Side-chain swaps in a nanobody against a Curtobacterium DUF3263 protein

The target was a DUF3263 domain-containing protein from Curtobacterium.

Target sequence: MTDDERAILRFEEQHPRSDRAKEAAVREVFGVSWVRYRQVLLRLVRRQGVLEEFPIVAHRVIRTTAAGVRGRASRSFAA

Starting nanobody, numbered sequentially along the chain: QVQLQESGGGLVQPGGSLRLSCAASGFIFILYHLSWVRQAPGEGREWVSDIDPIDGERFYADSVKGRFTIARDNVKNTLYLLMDSLKSDDTAVYYCARSEDDGSSSDLGDYDHWGQGTQVTVSS

The predicted pose of the binder on its target:
């Protein structure tokens, strides 16, 4: 894992809840939108090296993302 | 402070090769797409290549496919463009450009930072 990857995962360890304070911290610390941060995080946590080095963070992110995705998908209308 | 610094340009004969580098600093490298974009004299900017920062999937404009190779080193925070089989039509200033990249509709309007550019000249 690179130092940049570890920086993201350590930030996740320190901010386990996805709330407005975390969204603001992401913009302040990393300079990116919440959407971009989430896209990168979700892809990182499925990589073998991340699952090995940060298993608690990775499993938490995977579990909470799967629950949120199912909820939104079941409420969405077709365009 | 975001910095993108291109290097490796120069004068080369048709059929020659060059390797461009873009050194990046001041931001978390893997959170951003970096793209190569070029501008020929008197023309608009043309997207050349992009590489996904996480899985390394590579994308090329049709005009360079098979001749150019993009690479990304997330340890050294550097983007590369290896240019082979250069043609006079490849003469341009080559820019490294940064974007959060939310999709294919973001060709030029979504870049939030640009390097100074490096000149590539293919004399014929």

Every structure and every judgement of binding below came from computation, and none was measured.

1. The I30Y, L31Y variant was predicted to bind far worse than its parent, the starting nanobody, and was dropped. In the parent's CDR1, I30 had rested against target D4, E5, I8 and L44, while L31 lay among target I8, F30, V32 and V40 and hydrogen-bonded through its backbone to target R36. The variant could not be placed reliably. Two tyrosines were probably too bulky for this largely nonpolar patch, although neither could be blamed individually.

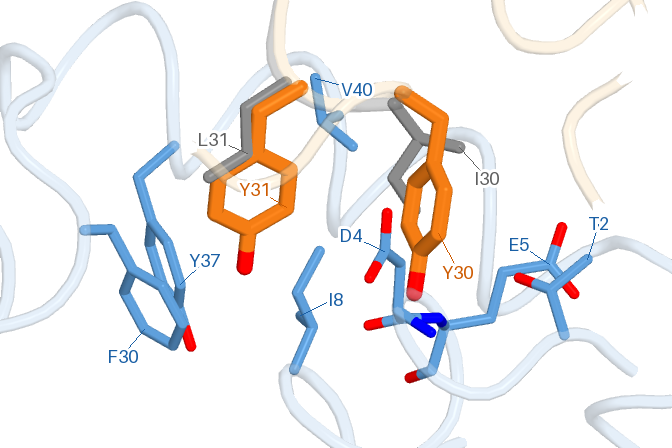
I30Y and L31Y overlaid on the parent's pose near target D4, E5, I8, F30 and V40, with old side chains gray, new ones orange and target residues blue. The close-ups each come from a single predicted structure, whose polar contacts are dashed; the text counts only contacts that most of the models share.

2. Predicted affinity fell with S99A, in CDR3, and the parent was retained. Binder S99 had made no stable contact with the target, yet the alanine variant had no dependable pose. The hydroxyl may have supported the loop's shape, but the contacts did not explain the loss.

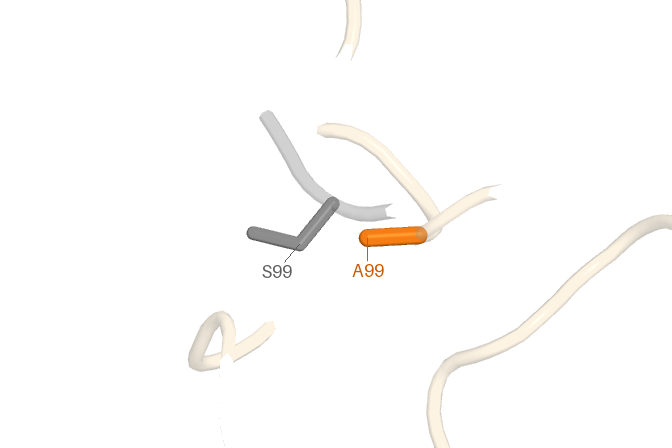
S99A, with no target residue near enough to be drawn.

3. The modelled interaction suffered with the CDR1 swap Y32T, which was discarded. Binder Y32 had leaned on target V32 and hydrogen-bonded to the backbone of target G31. With threonine the binding arrangement became uncertain, perhaps because a short, branched side chain could not cover the surface reached by the ring.

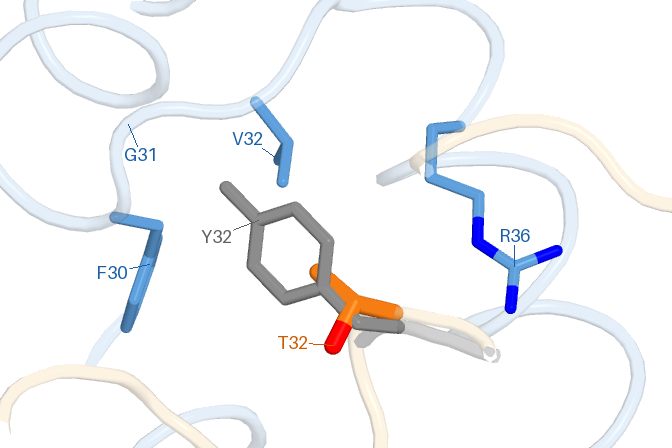
Y32T overlaid on the parent's pose beside target F30, G31, V32 and R36.

4. For E100K, in CDR3, the computed verdict was detrimental, and the parent stood. Binder E100 had lain against target V32 and R36, with hydrogen bonds to the side chain and backbone of target S33 and from its own backbone to R36. Lysine kept none of these, and the pose moved. Its positive amine cannot accept hydrogen bonds as a carboxylate does, and a new bond from binder D101 to the S33 backbone apparently did not compensate.

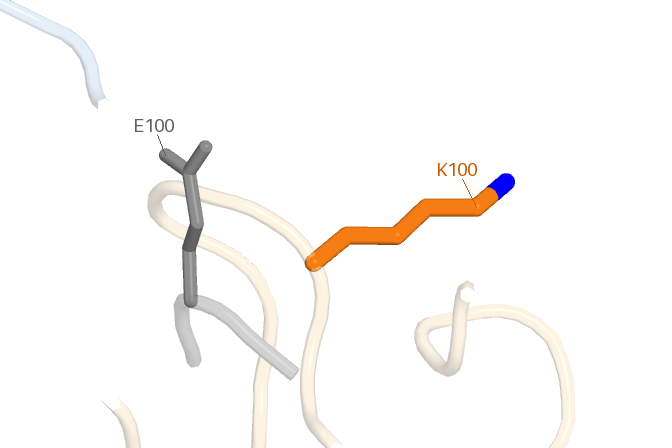
E100K, with the parent overlaid on the new pose and no target residue close enough to draw.

5. The Y32F variant was predicted to bind better and became the parent. Phenylalanine preserved the contact with target V32 while giving up the hydrogen bond to target G31. Taken with the threonine result, this suggested that the ring was the useful part of tyrosine. A hydroxyl can cost more to strip of water than its hydrogen bond repays.

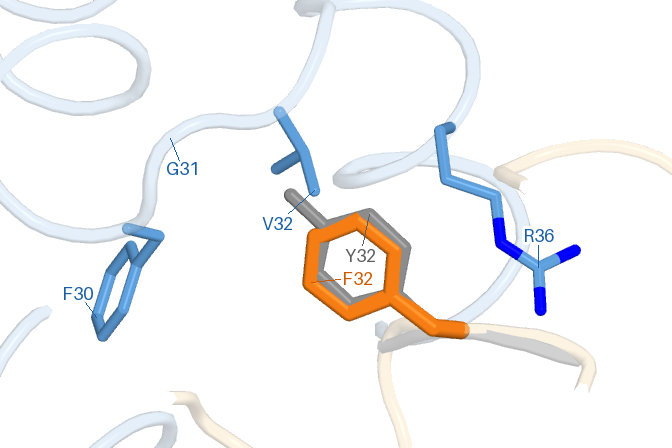
Y32F beside target F30, G31, V32 and R36.

6. Predicted affinity was compromised by E100L, which was not kept. Leucine lost the glutamate's hold on target V32, S33 and R36. Elsewhere, binder I54 gained contact with target V40, and binder I30 parted from target L44. Since a neutral residue also fared worse, lysine's positive charge was unlikely to be the whole explanation for the earlier loss.

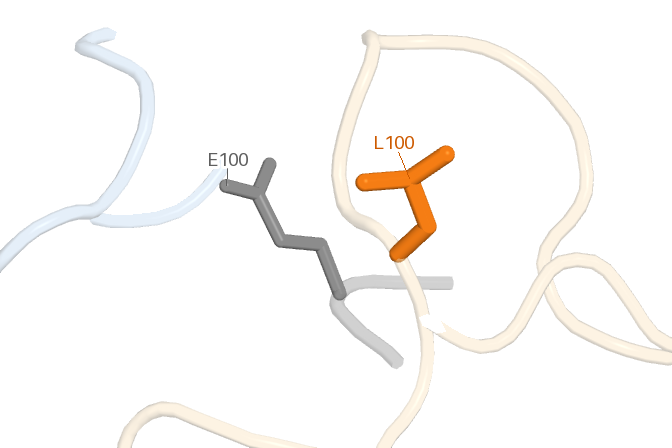
E100L, with the parent overlaid on the new pose and no target residue within drawing range.

7. The modelled interaction suffered greatly when P53E and D55I were combined in CDR2, and both were dropped. Binder P53 had only grazed target R36, with which E53 now formed a salt bridge. However, I55 forfeited the aspartate's salt bridge to target R43, the pose shifted, and binder I30 left target I8. Losing either the aspartate's charge or the proline's rigidity could have outweighed the new pairing.

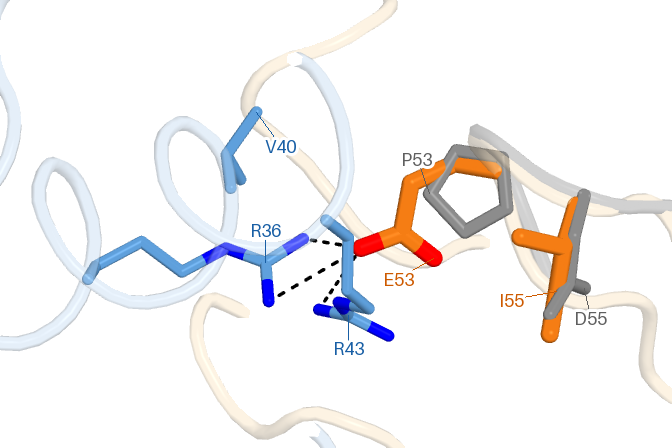
P53E and D55I near target R36, V40 and R43, with the parent overlaid on the new pose.

8. The computed verdict on H33N, in CDR1, was beneficial, and the swap joined Y32F in the parent. Histidine had scarcely reached target R36, whereas asparagine hydrogen-bonded to it. The compact amide plausibly offered the arginine a better-placed acceptor than the ring had.

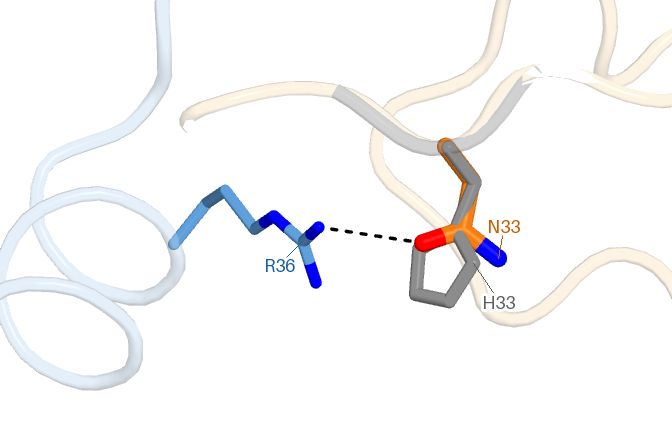
H33N beside target R36.

9. The E100D variant was expected to bind worse and was set aside. In this parent, binder E100 formed a salt bridge with target R27 in addition to its contacts with V32, S33 and R36. Aspartate merely brushed target G31 and V32 in an altered pose. The charge was the same but the side chain was one methylene shorter, which implied that reach mattered too.

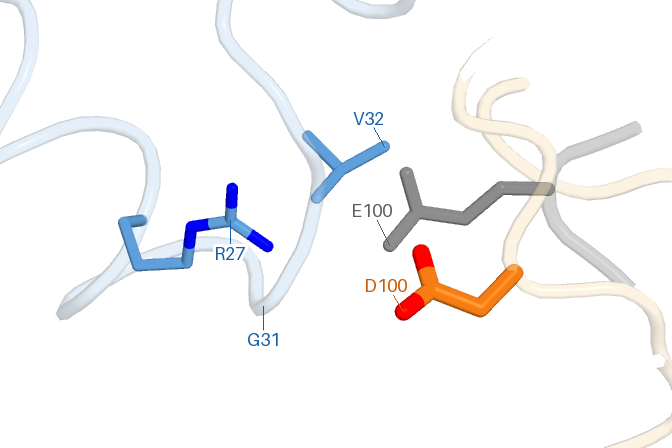
E100D near target R27, G31 and V32, with the parent overlaid on the new pose.

10. Predicted affinity dropped sharply with I28W and L31S together, so the parent remained. In CDR1, I28 had contacted target D4, I8 and F30, and L31 had nestled among target I8, F30, V32, Y37 and V40. No trustworthy pose emerged for the variant. Tryptophan may have crowded the patch, or serine may have left it unfilled, but the paired swaps could not separate these causes.

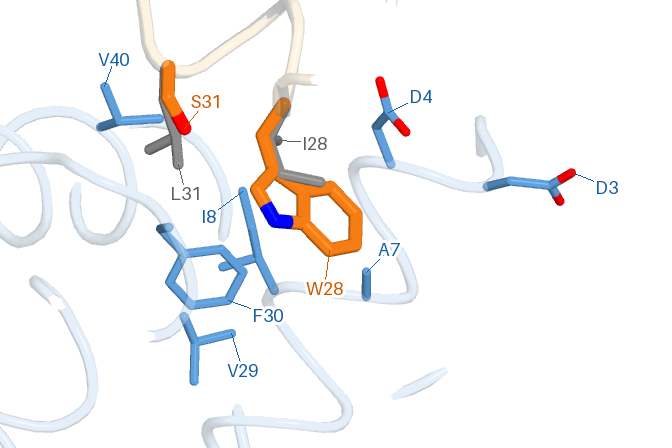
I28W and L31S overlaid on the parent's pose near target D4, I8, F30 and V40.

11. The modelled interaction benefited from D101G with S104P, and both CDR3 swaps were carried forward. Neither position held a steady target contact before or after. Around them, binder D102 gained a salt bridge to target R36 and binder E100 settled against target S33, while binder N33 lost its hydrogen bond to R36. Glycine widens the available backbone conformations and proline narrows them, so the pair may have reshaped the loop to present its neighbours better. Neither swap was tested alone.

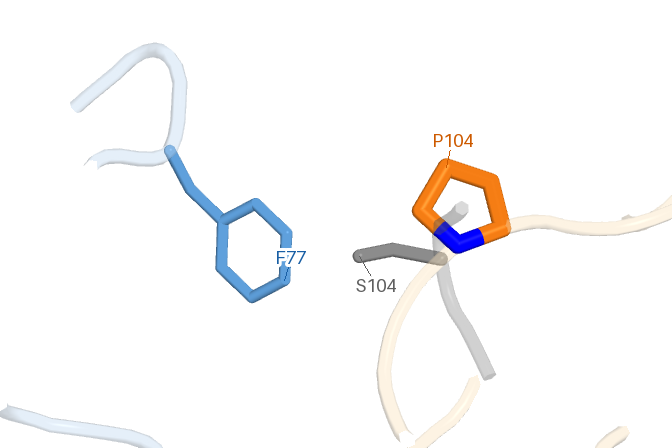
S104P near target F77, with the parent overlaid on the new pose.

12. For I54V, in CDR2, the prediction was unfavorable, and isoleucine stayed. Binder I54 had spanned target V40 and R43, but valine, smaller by one carbon, reached only R43. Binder I30 and E100 also lost their packing against target I8 and S33, respectively. The extra carbon seemed to help seat the wider interface.

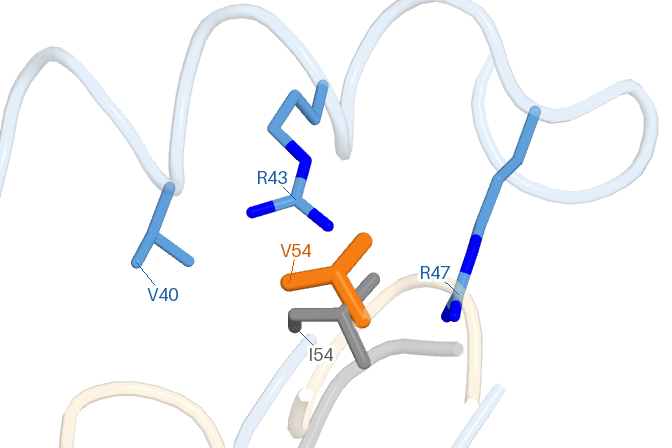
I54V beside target V40, R43 and R47.

13. The variant with I30R in CDR1 and G103L in CDR3 was predicted to bind far worse and was dropped. Binder R30 formed a salt bridge with target E5 and a backbone hydrogen bond to target D4, but lost the isoleucine's contact with target I8 and approached the like-charged target R47. Binder L103 found no lasting partner. At target R36, binder N33 regained its hydrogen bond and binder D102 lost its salt bridge. Repulsion and poorer nonpolar packing were plausible causes, though the leucine may have contributed.

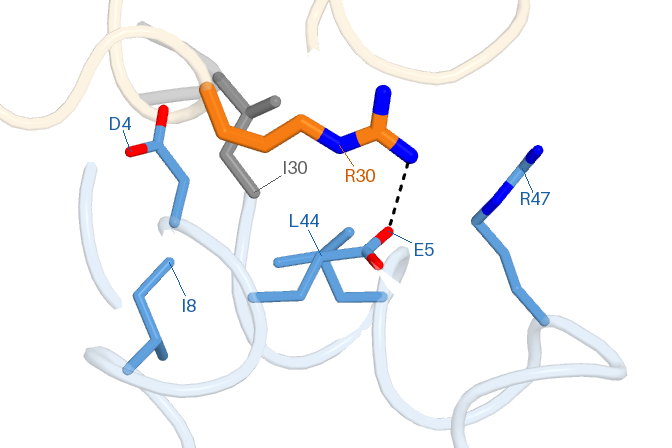
I30R among target D4, E5, I8, L44 and R47.

14. Computed affinity was severely compromised by F27V in CDR1 with P53T in CDR2, and neither was kept. Binder position 27 had no stable target contact in either form, and threonine, like proline, only skimmed target R36. Binder L31 gained contact with target V32, while binder I30 lost target I8. These small changes did not account for so large a fall, which might have reflected poorer internal support of the loops.

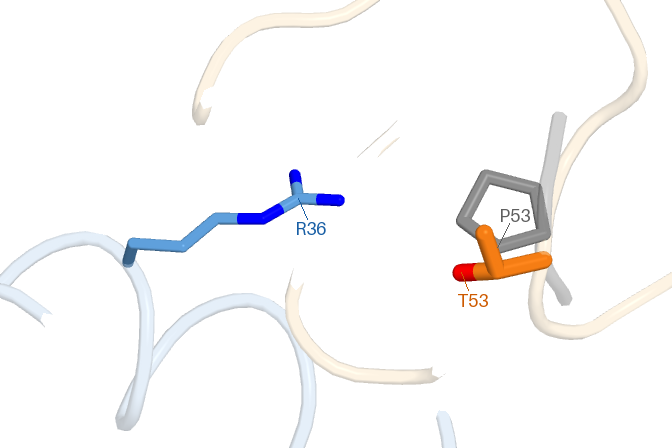
P53T beside target R36.

15. The modelled interaction was essentially unaffected by G103E, and the parent was retained. This CDR3 glycine had lain at the fringe of target R72 and R75, but glutamate engaged neither steadily despite its complementary charge. The salt bridge from binder D102 to target R36 disappeared, suggesting that it was not indispensable.

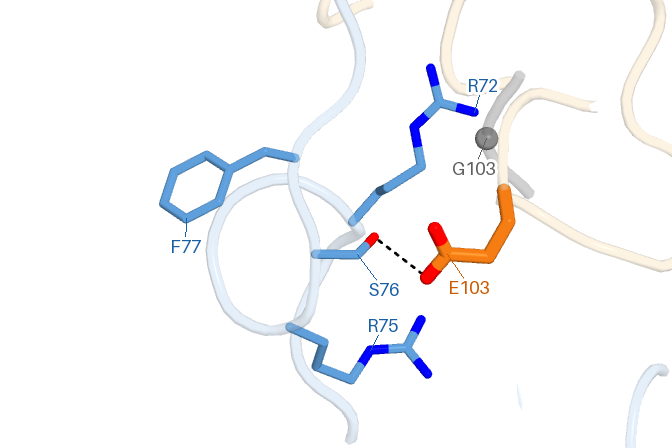
G103E near target R72, R75, S76 and F77.

16. The computed verdict on G103W was detrimental, and the swap was rejected. Tryptophan replaced the glycine's faint contact with target R72 and R75 with nothing persistent, although binder N33 recovered its hydrogen bond to target R36. The contacts gave no clear cause, but a large ring without a partner may have burdened the loop.

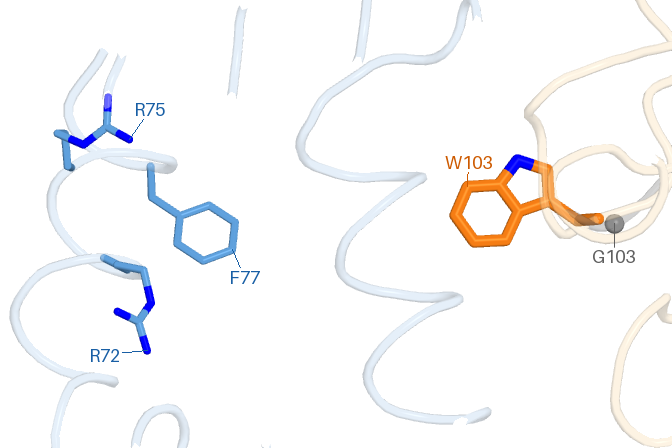
G103W near target R72, R75 and F77.

17. The E100H variant was predicted to bind far worse and was discarded. Histidine kept only a marginal contact with target R36, losing the glutamate's hydrogen bonds and its packing along target V32, S33 and R36. New contacts from binder I30, L31 and N33 to target V40, V32 and R36, respectively, did not rescue it. Like the other replacements here, histidine appeared to lack the necessary combination of length and a carboxylate.

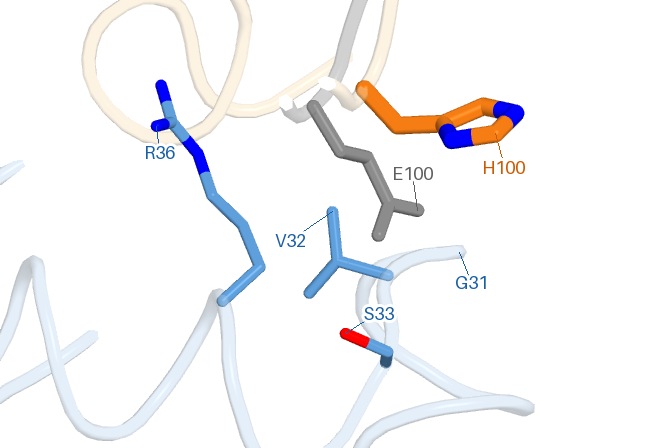
E100H beside target G31, V32, S33 and R36.

18. Predicted affinity was about the same with E57R, in CDR2, and the parent was left unchanged. Neither glutamate nor arginine engaged the target consistently, which probably explained why a full charge reversal was tolerated.

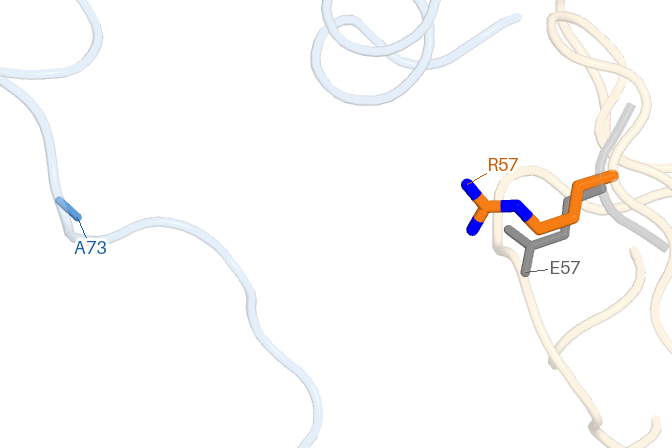
E57R near target A73.

The best design overall came from trial 11 and carried Y32F, H33N, D101G and S104P. It was predicted to bind far better than the starting nanobody, with moderate confidence in the modelled interface.

Final sequence: QVQLQESGGGLVQPGGSLRLSCAASGFIFILFNLSWVRQAPGEGREWVSDIDPIDGERFYADSVKGRFTIARDNVKNTLYLLMDSLKSDDTAVYYCARSEGDGPSSDLGDYDHWGQGTQVTVSS

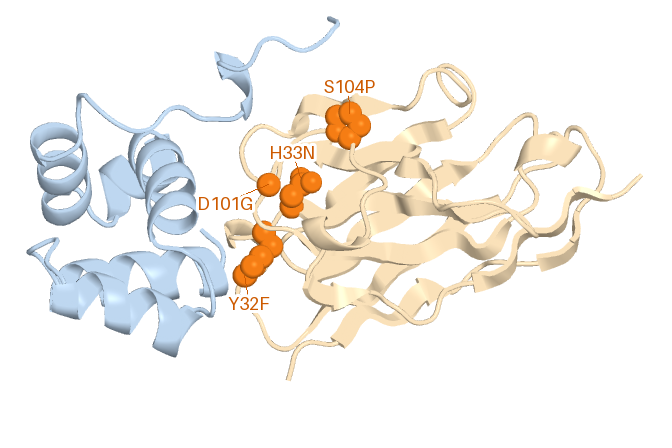
The whole final complex, with the target pale blue, the binder pale orange and side chains that differ from the start as orange spheres.

Against this target, the predictions favored a nonpolar CDR1. Aliphatic side chains at binder I28, I30 and L31 covered the patch formed by target I8, F30, Y37, V40 and L44, and a plain aromatic ring at binder position 32 suited target V32. Variants placing bulky, polar or charged residues at the aliphatic positions fared far worse, although each carried two swaps. Asparagine was preferred to histidine at binder position 33, even though its bond to target R36 was absent from the final model.

In CDR3, the predictions most clearly favored glutamate at position 100, hydrogen-bonded to target S33 and lying along V32 and R36. Shorter, basic, aliphatic and aromatic replacements all lost ground. Binder G101 and P104 were favored as a pair, probably through loop shape. In CDR2, the preferred arrangement kept I54 against target V40 and R43, with binder D52 and D55 paired with R43. Binder D50, F59 and D102 also met target R72 in the final model, but were never varied.

The predictions argued against trimming binder I54 or S99, against tryptophan at binder position 103 and, less certainly, against disturbing binder F27, P53 or D55. They gave no reward for the charge changes at binder positions 57 and 103, or for new salt bridges that came at the expense of existing packing.